Interviewer: What chemical problem does this site on the Paenibacillus ester cyclase pose for a nanobody?

Designer: It combines two kinds of surface. Helices and loops present greasy methionine, leucine and phenylalanine side chains, while a neighbouring strand offers backbone groups and acidic residues. A binder has to cover the hydrophobic parts without burying polar groups that lack partners.

Interviewer: The target sequence is: MQKEPMIGPSGYLSIIHMMRSGFSDIQWTVKELVAEGDLIAAHFVMKGTQDGEFLGFPPTSKKIEVKAMNFYRISNGQIIEEYGQPDMLGLLQQIGAIPKA

The starting nanobody is: QVQLVESGGGLVQAGGSLTLSCVASGRTDSIILVGWFRQAPGKEREFVAAIIWSGGSTNYADSVKGRFTISRDDAKNTVYLQMNSLKPEETAVYYCAAVPDGWRGGSGSFWAYWGQGTQVTVSS

A model of the two together, with the target as the first chain:
């Protein structure tokens, strides 16, 4: 049983580490960034090649290009909250784990 | 919210079989992927098998390929793990977990929902 994730930079870094473990060449390109008060909203694209295991699926050497939208709440220069909506269905389709309709 | 409940664990002799069940409830329409993990005492949790919730692709850890089968009954919102030819080293607590569409920050993993686990003990 996995413990409750920590809030803040450690939780955010864990997600980055998961992506890099499956896609060691992964690159994040920010498309739009909006800030209001303590909230940051980001639209970005992730590109990489699956050279490692990801979500239990073995490496496929396939390339991905996946959009994501994240919200971050900042306190004292640290991310204290993050909500993300990556196109996980698209990612799984691009590595061949889900057939296209 | 999604809740996952495992069942079907127990004591079995080496070479025997067990079927585990994982019943999903709540916002099950938000689930993309369901997987089985196991954790033996003093070991790190390890991936066993996964299935796409909407049906189709499955995947297995190398150590269980050919002996374990993951499947889903759409009508019952249930994922099964059929374990055949069990070995003593497969004694562990088995967990099901789900990847939802979207995630909340601070989770540290795309596997956002976990069951409480079911004990499998394989005697020699």
């Amino acid at each position: 049983m996995q413990k409750e994730p920590m809030i803040g930079p450690s939780g955010y870094l864990s997600i980055i580490h998961m992506m890099r473990s499956g896609f060691s060449d992964i690159q994040w390109t920010v498309k739009e960034l909006v800030a209001e008060g303590d909230l940051i909203a980001a639209h970005f694209v992730m590109k990489g090649t699956q050279d490692g295991e990801f979500l239990g699926f073995p490496p496929t050497s396939k390339k991905i290009e996946v959009k994501a939208m994240n919200f971050y709440r900042i306190s004292n220069g640290q991310i204290i909250e993050e909500y993300g909506q990556p196109d996980m269905l698209g990612l799984l389709q691009q590595i061949g784990a889900i057939p296209k309709a | 919210q999604v809740q996952l409940v495992e069942s079907g664990g127990g004591l079995v002799q080496a070479g025997g079989s067990l079927t585990l069940s994982c019943v999903a409830s709540g916002r099950t329409d938000s689930i993309i992927l369901v997987g089985w993990f196991r954790q033996a005492p003093g070991k790190e949790r390890e991936f066993v098998a996964a299935i796409i919730w909407s049906g189709g692709s499955t995947n297995y850890a190398d150590s269980v390929k050919g002996r374990f089968t993951i499947s889903r009954d759409d009508a019952k919102n249930t994922v099964y793990l059929q374990m055949n030819s069990l070995k003593p080293e497969e004694t562990a607590v088995y967990y099901c977990a789900a990847v939802p569409d979207g995630w909340r920050g601070g989770s540290g993993s795309f596997w956002a929902y976990w069951g409480q686990g079911t004990q499998v003990t394989v005697s020699s």

How should we read the comparisons?

Designer: Structures and outcomes alike are computed, not measured, with each binding change reflecting how a structure prediction model scores the interface. Every variant is compared with the parent sequence, meaning the best design so far. Numbering runs sequentially along each chain and follows no antibody scheme.

Interviewer: What happens with L33F in CDR1 and G108L in CDR3?

Designer: The variant ranks worse, so the starting design stays. In it, binder Leu33 rests against target Leu55 and Phe57, while binder Gly108 skims the surface around target Ser14 and Met18. The model cannot place the variant reliably. Both mutations add bulk, so crowding is plausible, but neither can be singled out.

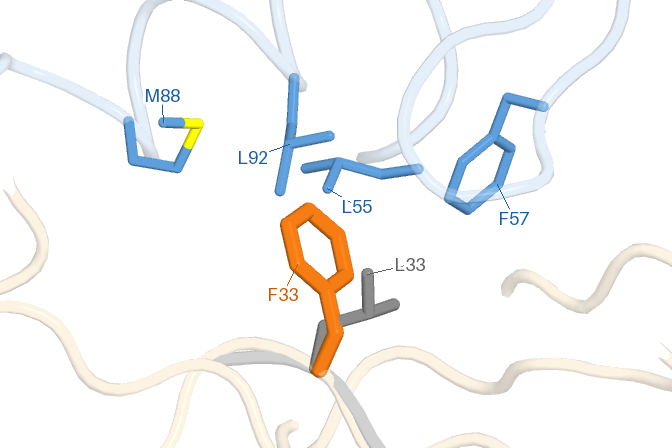
L33F is overlaid on the parent pose, with the old side chain gray, the new one orange, and target Leu55, Phe57, Met88 and Leu92 blue. In every panel, a dashed line is a polar contact in that particular model; a bond that most other predictions lack is treated as absent in the text.

Interviewer: And V99A with G102R, both in CDR3?

Designer: Predicted binding is reduced, and the pair is dropped. Binder Val99 only grazes target Leu55, while the backbone of binder Gly102 hydrogen-bonds to target Gln85. Alanine might support the loop less well, or arginine might restrict its shape, but the variant's placement is too uncertain to tell.

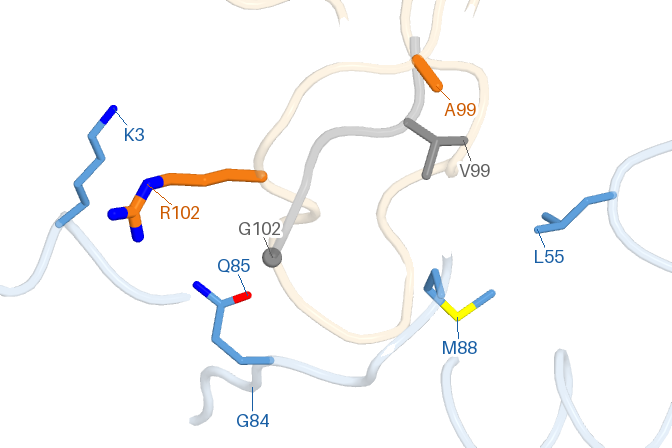
G102R and V99A are shown with target Lys3, Leu55, Gly84, Gln85 and Met88.

Interviewer: What about F110E in the same loop?

Designer: It is inferior by the score, so phenylalanine stays. Binder Phe110 nestles among target Ile15, Met18, Met19, Phe54, Leu55 and Met88. With glutamate, no dependable complex emerges. A carboxylate probably suits this pocket poorly, because it must shed water and finds no positive charge there in return.

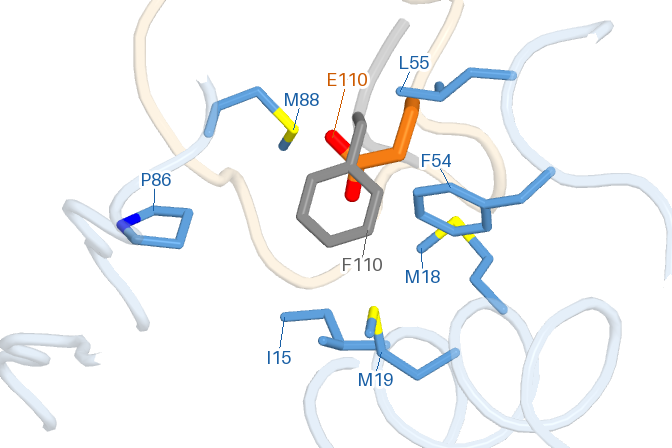
F110E is shown among target Ile15, Met18, Met19, Phe54, Leu55 and Met88.

Interviewer: How does W103Y, also in CDR3, fare?

Designer: It ranks better and becomes the parent sequence. Binder Trp103 lies against target Ile15, Glu82, Gly84 and Pro86, pairing its backbone with that of Gly84. Tyrosine keeps all of this except the Ile15 contact and adds a hydrogen bond to target Glu82. Its hydroxyl likely helps by giving the acid a partner while the ring still covers the surface.

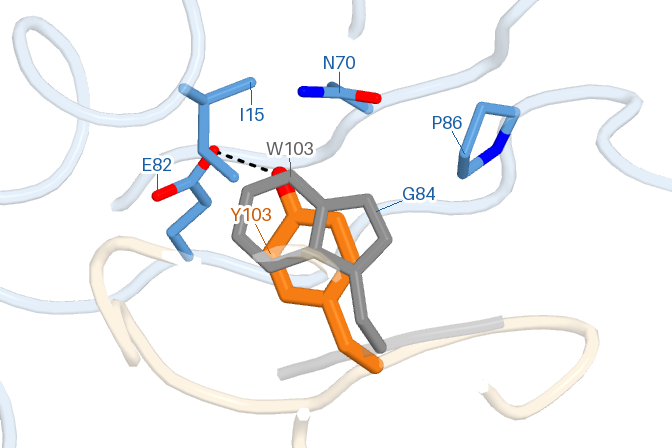
W103Y is shown with target Ile15, Asn70, Glu82, Gly84 and Pro86.

Interviewer: What does N59S do in CDR2?

Designer: Predicted binding is improved, and serine is carried forward. Both asparagine and serine hydrogen-bond to the backbone of target Gly56 and touch target Phe57, so the contacts do not explain the gain. The shorter side chain may simply make that bond more comfortably.

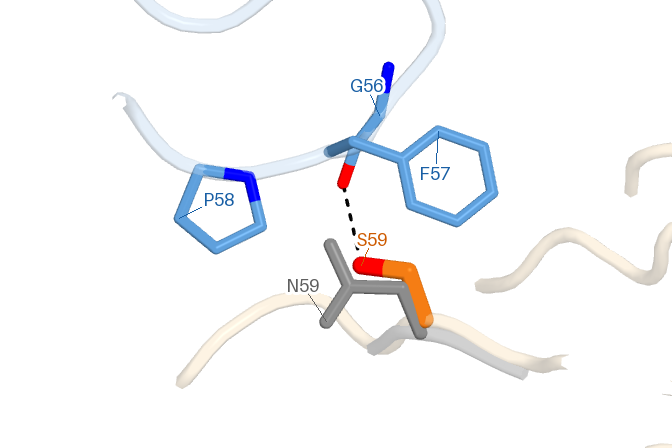
N59S is shown beside target Gly56, Phe57 and Pro58.

Interviewer: And G55A in CDR2 together with G106P in CDR3?

Designer: The variant is superior by the score, and both mutations join the parent sequence. Binder Ala55 reaches target Ile98, where glycine has no stable contact. Binder Pro106 gives up glycine's backbone hydrogen bond with target Leu13 and lightly brushes target Ser14 and the strand from Ile79 to Glu82. Elsewhere, binder Ile32 loses contact with target Met88. Added hydrophobic contact or a stiffer loop could outweigh those losses, but the credit belongs to the pair.

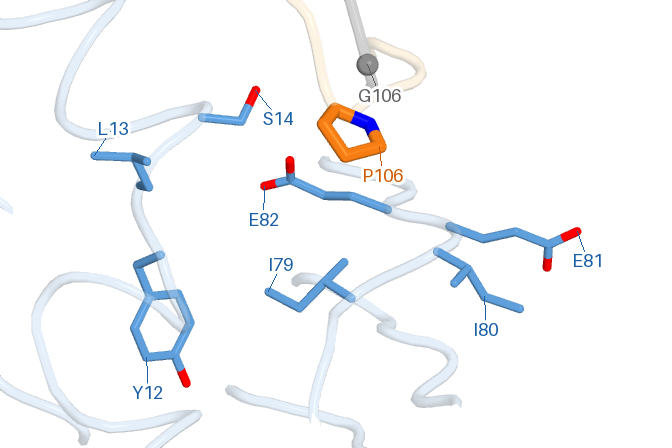
G106P is shown with target Leu13, Ser14 and Ile79 through Glu82.

Interviewer: What comes of S109F in CDR3?

Designer: It ranks far worse and is set aside. Binder Ser109 makes only glancing contact with target Met18, and the phenylalanine variant has no trustworthy placement. Hydrophobic target residues lie nearby, but there may be no room for another ring beside binder Phe110.

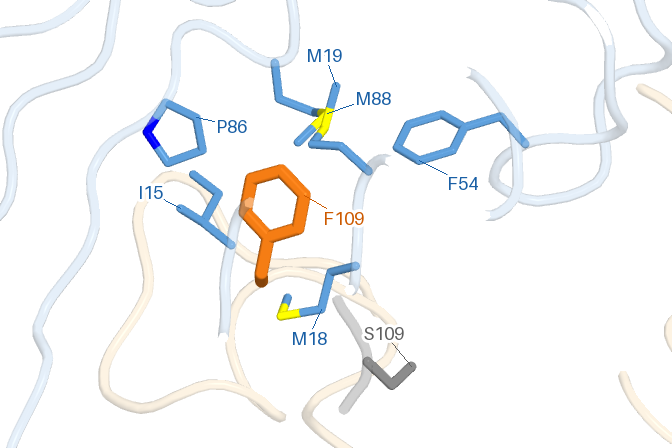
S109F is overlaid on the parent pose near target Ile15, Met18, Met19 and Phe54.

Interviewer: How about S57Y in CDR2 with P106Q in CDR3?

Designer: Predicted binding is sharply reduced, and neither is kept. Binder Ser57 hydrogen-bonds to the backbone of target Ala97, while binder Pro106 sits lightly along the target strand. The new contacts are uncertain. Tyrosine carries its hydroxyl much farther out than serine, and glutamine releases proline's constraint on the loop, so either could contribute.

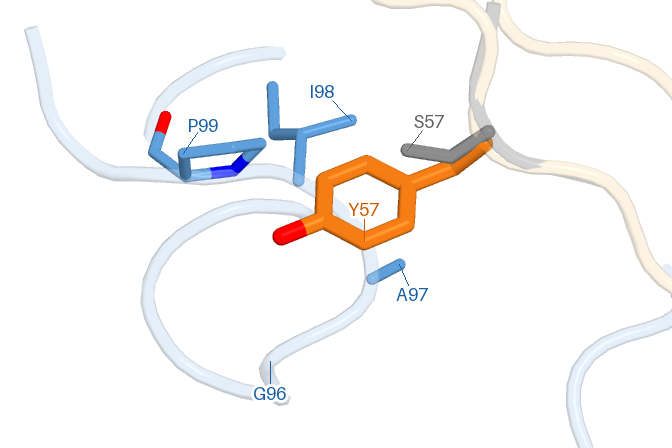
S57Y is overlaid on the parent pose beside target Gly96, Ala97, Ile98 and Pro99.

Interviewer: What happens with S59P in CDR2?

Designer: It is far inferior by the score, so serine stays. Binder Ser59 bonds to the backbone of target Gly56 and touches target Phe57, whereas the proline variant cannot be positioned with confidence. Proline has no hydrogen-bond donor and restricts the backbone. That could explain why it fares worse than both serine and asparagine here.

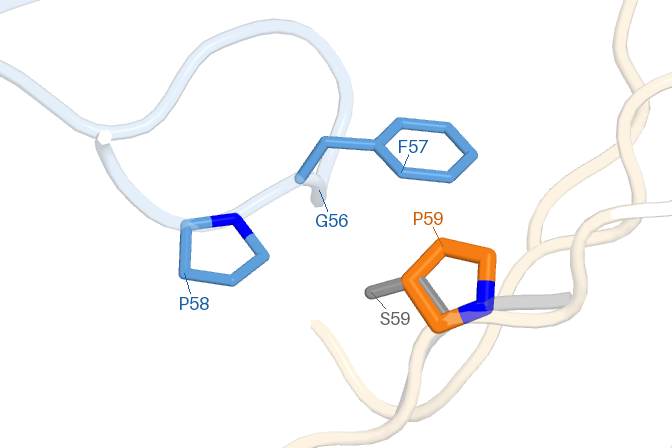
S59P is overlaid on the parent pose beside target Gly56, Phe57 and Pro58.

Interviewer: And I32W in CDR1 with R104W in CDR3?

Designer: This variant ranks far worse and is discarded. In the parent sequence, binder Ile32 now leans on target Leu89, and binder Arg104 both lies against and hydrogen-bonds to target Tyr83. No reliable arrangement appears with the tryptophans. Their rigid rings may fit badly where a compact residue and a flexible one serve.

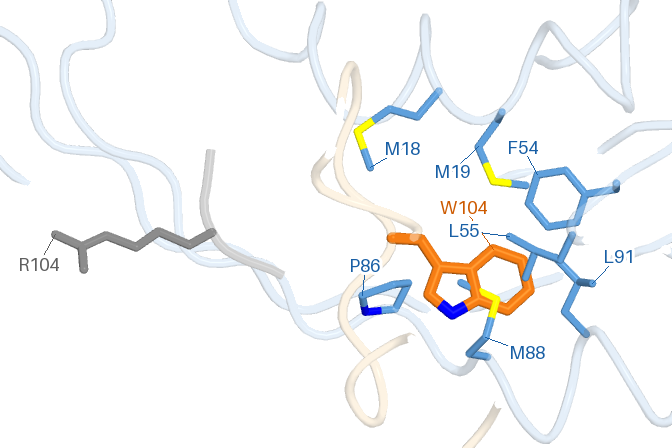
R104W is overlaid on the parent pose, with target Met18, Met19, Phe54, Leu55 and Met88 drawn.

Interviewer: What does Y103N do in CDR3?

Designer: Predicted binding is greatly reduced, so tyrosine remains. In the current complex, binder Tyr103 contacts target Ile15, Met18, Glu82, Gly84 and Pro86, and its side chain hydrogen-bonds to target Asn70 and Glu82. Asparagine leaves the model unsure of the complex. Since tryptophan and tyrosine both settle here, the position probably needs the reach and surface of a ring, which a short amide lacks.

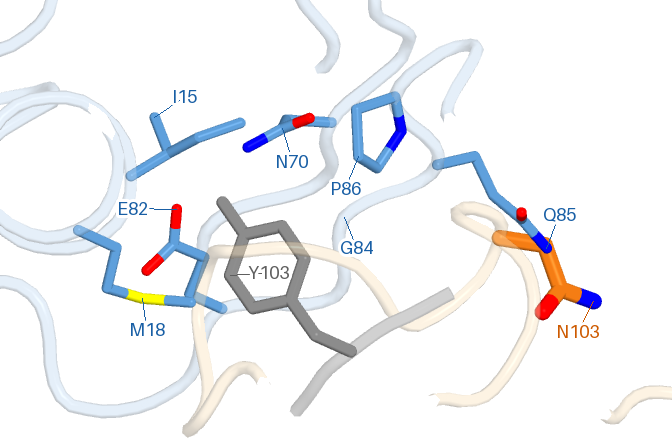
Y103N is overlaid on the parent pose among target Ile15, Met18, Asn70, Glu82, Gly84 and Pro86.

Interviewer: How do L33H in CDR1 and R104V in CDR3 fare together?

Designer: They rank far worse, leaving the parent sequence as it is. Histidine brings polarity where binder Leu33 meets target Leu55 and Phe57. Valine lacks the length and hydrogen-bonding groups that binder Arg104 offers target Tyr83. Either could matter, and the variant gives no dependable structure to separate them.

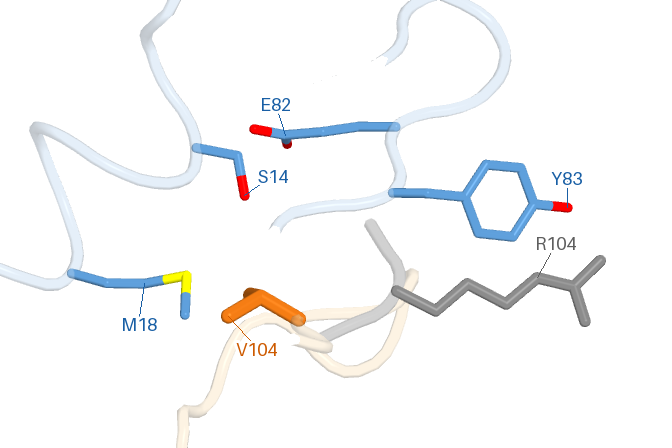
R104V is overlaid on the parent pose near target Ser14, Met18, Glu82 and Tyr83.

Interviewer: What about T58I in CDR2?

Designer: It is far inferior by the score and is not retained. Threonine and isoleucine alike only graze target Phe57, yet the nanobody shifts on the target. The local contacts do not explain so large a loss. Threonine may help shape the segment between binder Ser57 and Ser59, which both bond to the target backbone.

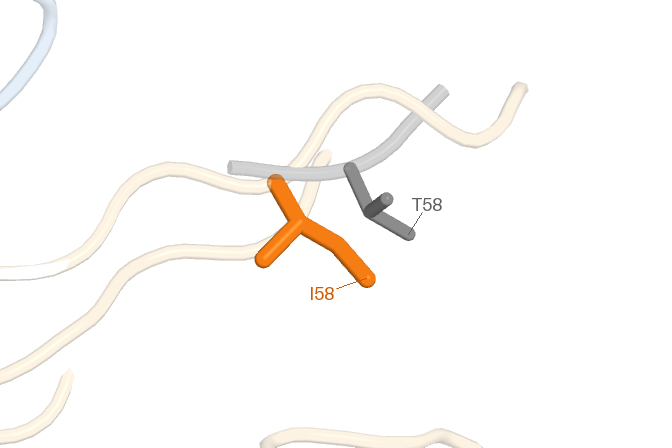
T58I is shown with no target residue close enough to be drawn.

Interviewer: And S107Y in CDR3?

Designer: Predicted binding is improved, making this the parent sequence. Binder Ser107 uses its backbone to hydrogen-bond to target Ser14. Tyrosine instead lies against target Ile7 and Gly8, near the start of the chain. Covering that additional surface seems to be worth more than the bond it replaces.

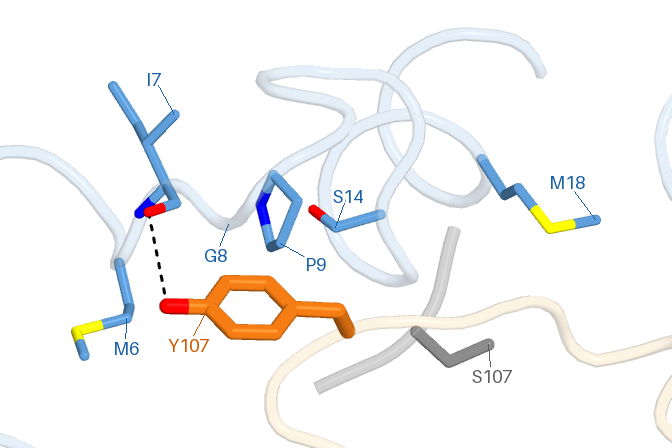
S107Y is shown with target Met6, Ile7, Gly8, Pro9, Ser14 and Met18.

Interviewer: What comes of G105P in that loop?

Designer: It ranks far worse, and glycine is kept. Binder Gly105 pairs backbone to backbone with target Glu82, and with proline the model finds no convincing fit. Proline lacks the backbone amide hydrogen and cannot adopt many of glycine's angles, so it likely disrupts this pairing.

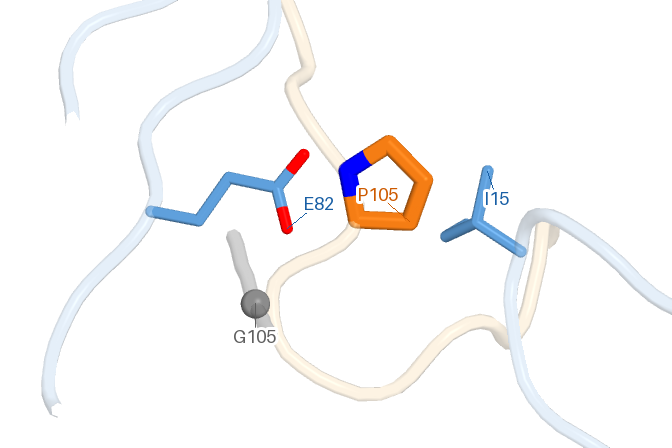
G105P is overlaid on the parent pose beside target Ile15 and Glu82.

Interviewer: How about I52Q in CDR2 with F110I in CDR3?

Designer: Predicted binding is much reduced, so both are dropped. Binder Ile52 sits among target Phe57, Leu92, Ala97 and Ile98, while binder Phe110 fills the methionine-rich pocket. The variant's contacts cannot be trusted. Glutamine puts an amide into a greasy patch, and isoleucine may underfill the pocket, but their separate costs are unknown.

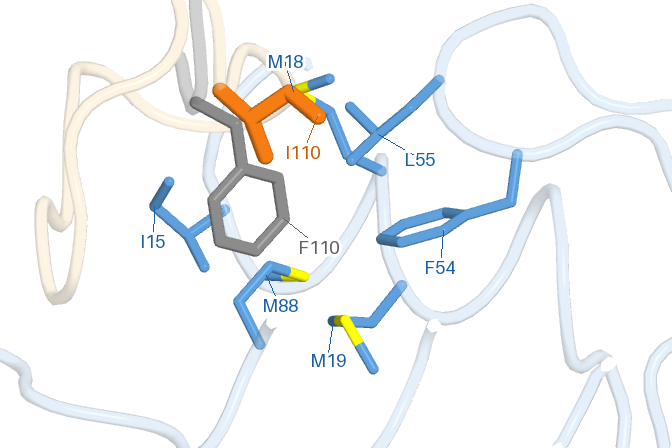
F110I is overlaid on the parent pose among target Ile15, Met18, Met19, Phe54, Leu55 and Met88.

Interviewer: What happens with S59T in CDR2 and G102Y in CDR3?

Designer: The variant ranks better, and both are carried forward. Binder Thr59 keeps serine's bond to the backbone of target Gly56 and its contact with target Phe57, and also presses against Gly56. Binder Gly102 only skims target Gly84 to Pro86, whereas Tyr102 lies against target Tyr83. Each mutation adds contact, so either or both may account for the gain.

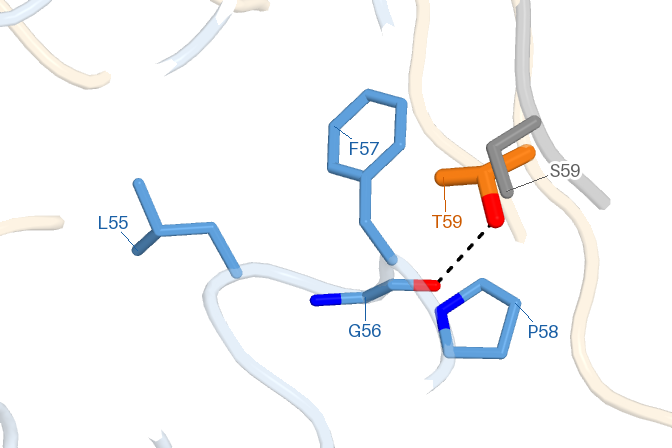
S59T is shown beside target Leu55, Gly56, Phe57 and Pro58.

Interviewer: Which design is best overall?

Designer: That variant, which differs from the start by G55A, N59T, G102Y, W103Y, G106P and S107Y. It ranks far better than the starting nanobody, and its interface is predicted with confidence. Its sequence is: QVQLVESGGGLVQAGGSLTLSCVASGRTDSIILVGWFRQAPGKEREFVAAIIWSAGSTTYADSVKGRFTISRDDAKNTVYLQMNSLKPEETAVYYCAAVPDYYRGPYGSFWAYWGQGTQVTVSS

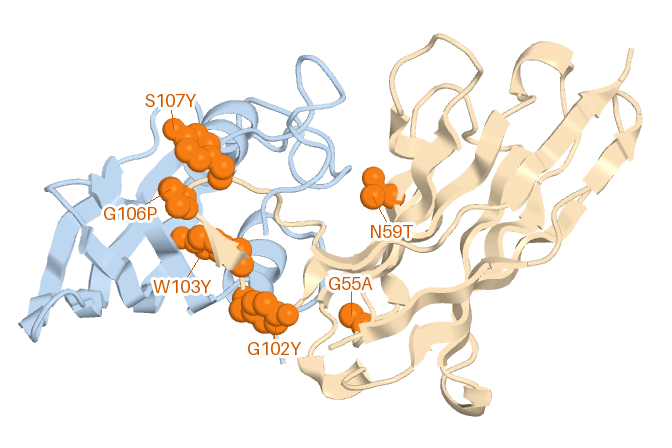
The whole final complex is shown with the target pale blue, the binder pale orange and the side chains that differ from the start as orange spheres.

Interviewer: So what does this target want from a binder?

Designer: The predictions favor hydrophobic side chains on its greasy surfaces. Binder Phe110 occupies the methionine-rich pocket, binder Leu33 covers target Leu55 and Phe57, and binder Ile52 and Ala55 meet target Ile98.

Along the target strand, they favor an aromatic residue at binder position 103, preferably tyrosine, whose hydroxyl reaches target Asn70 and Glu82. Binder Gly105 preserves the backbone pairing, Pro106 sits against target Ile79 and Glu81, and binder Tyr102 and Arg104 meet target Tyr83. Tyrosine is also favored at binder position 107, though its contacts with target Ile7 and Gly8 are not evident in the final complex. At binder positions 57 and 59, small hydroxyl-bearing residues suit the backbone of the target's loops.

The predictions disfavor an acid at binder position 110, a short amide at 103, a bulky ring at 109, isoleucine at 58, and proline at 59 or 105. They favor adding contact around the edges while keeping the hydrophobic pocket filled and the backbone pairing with the strand intact.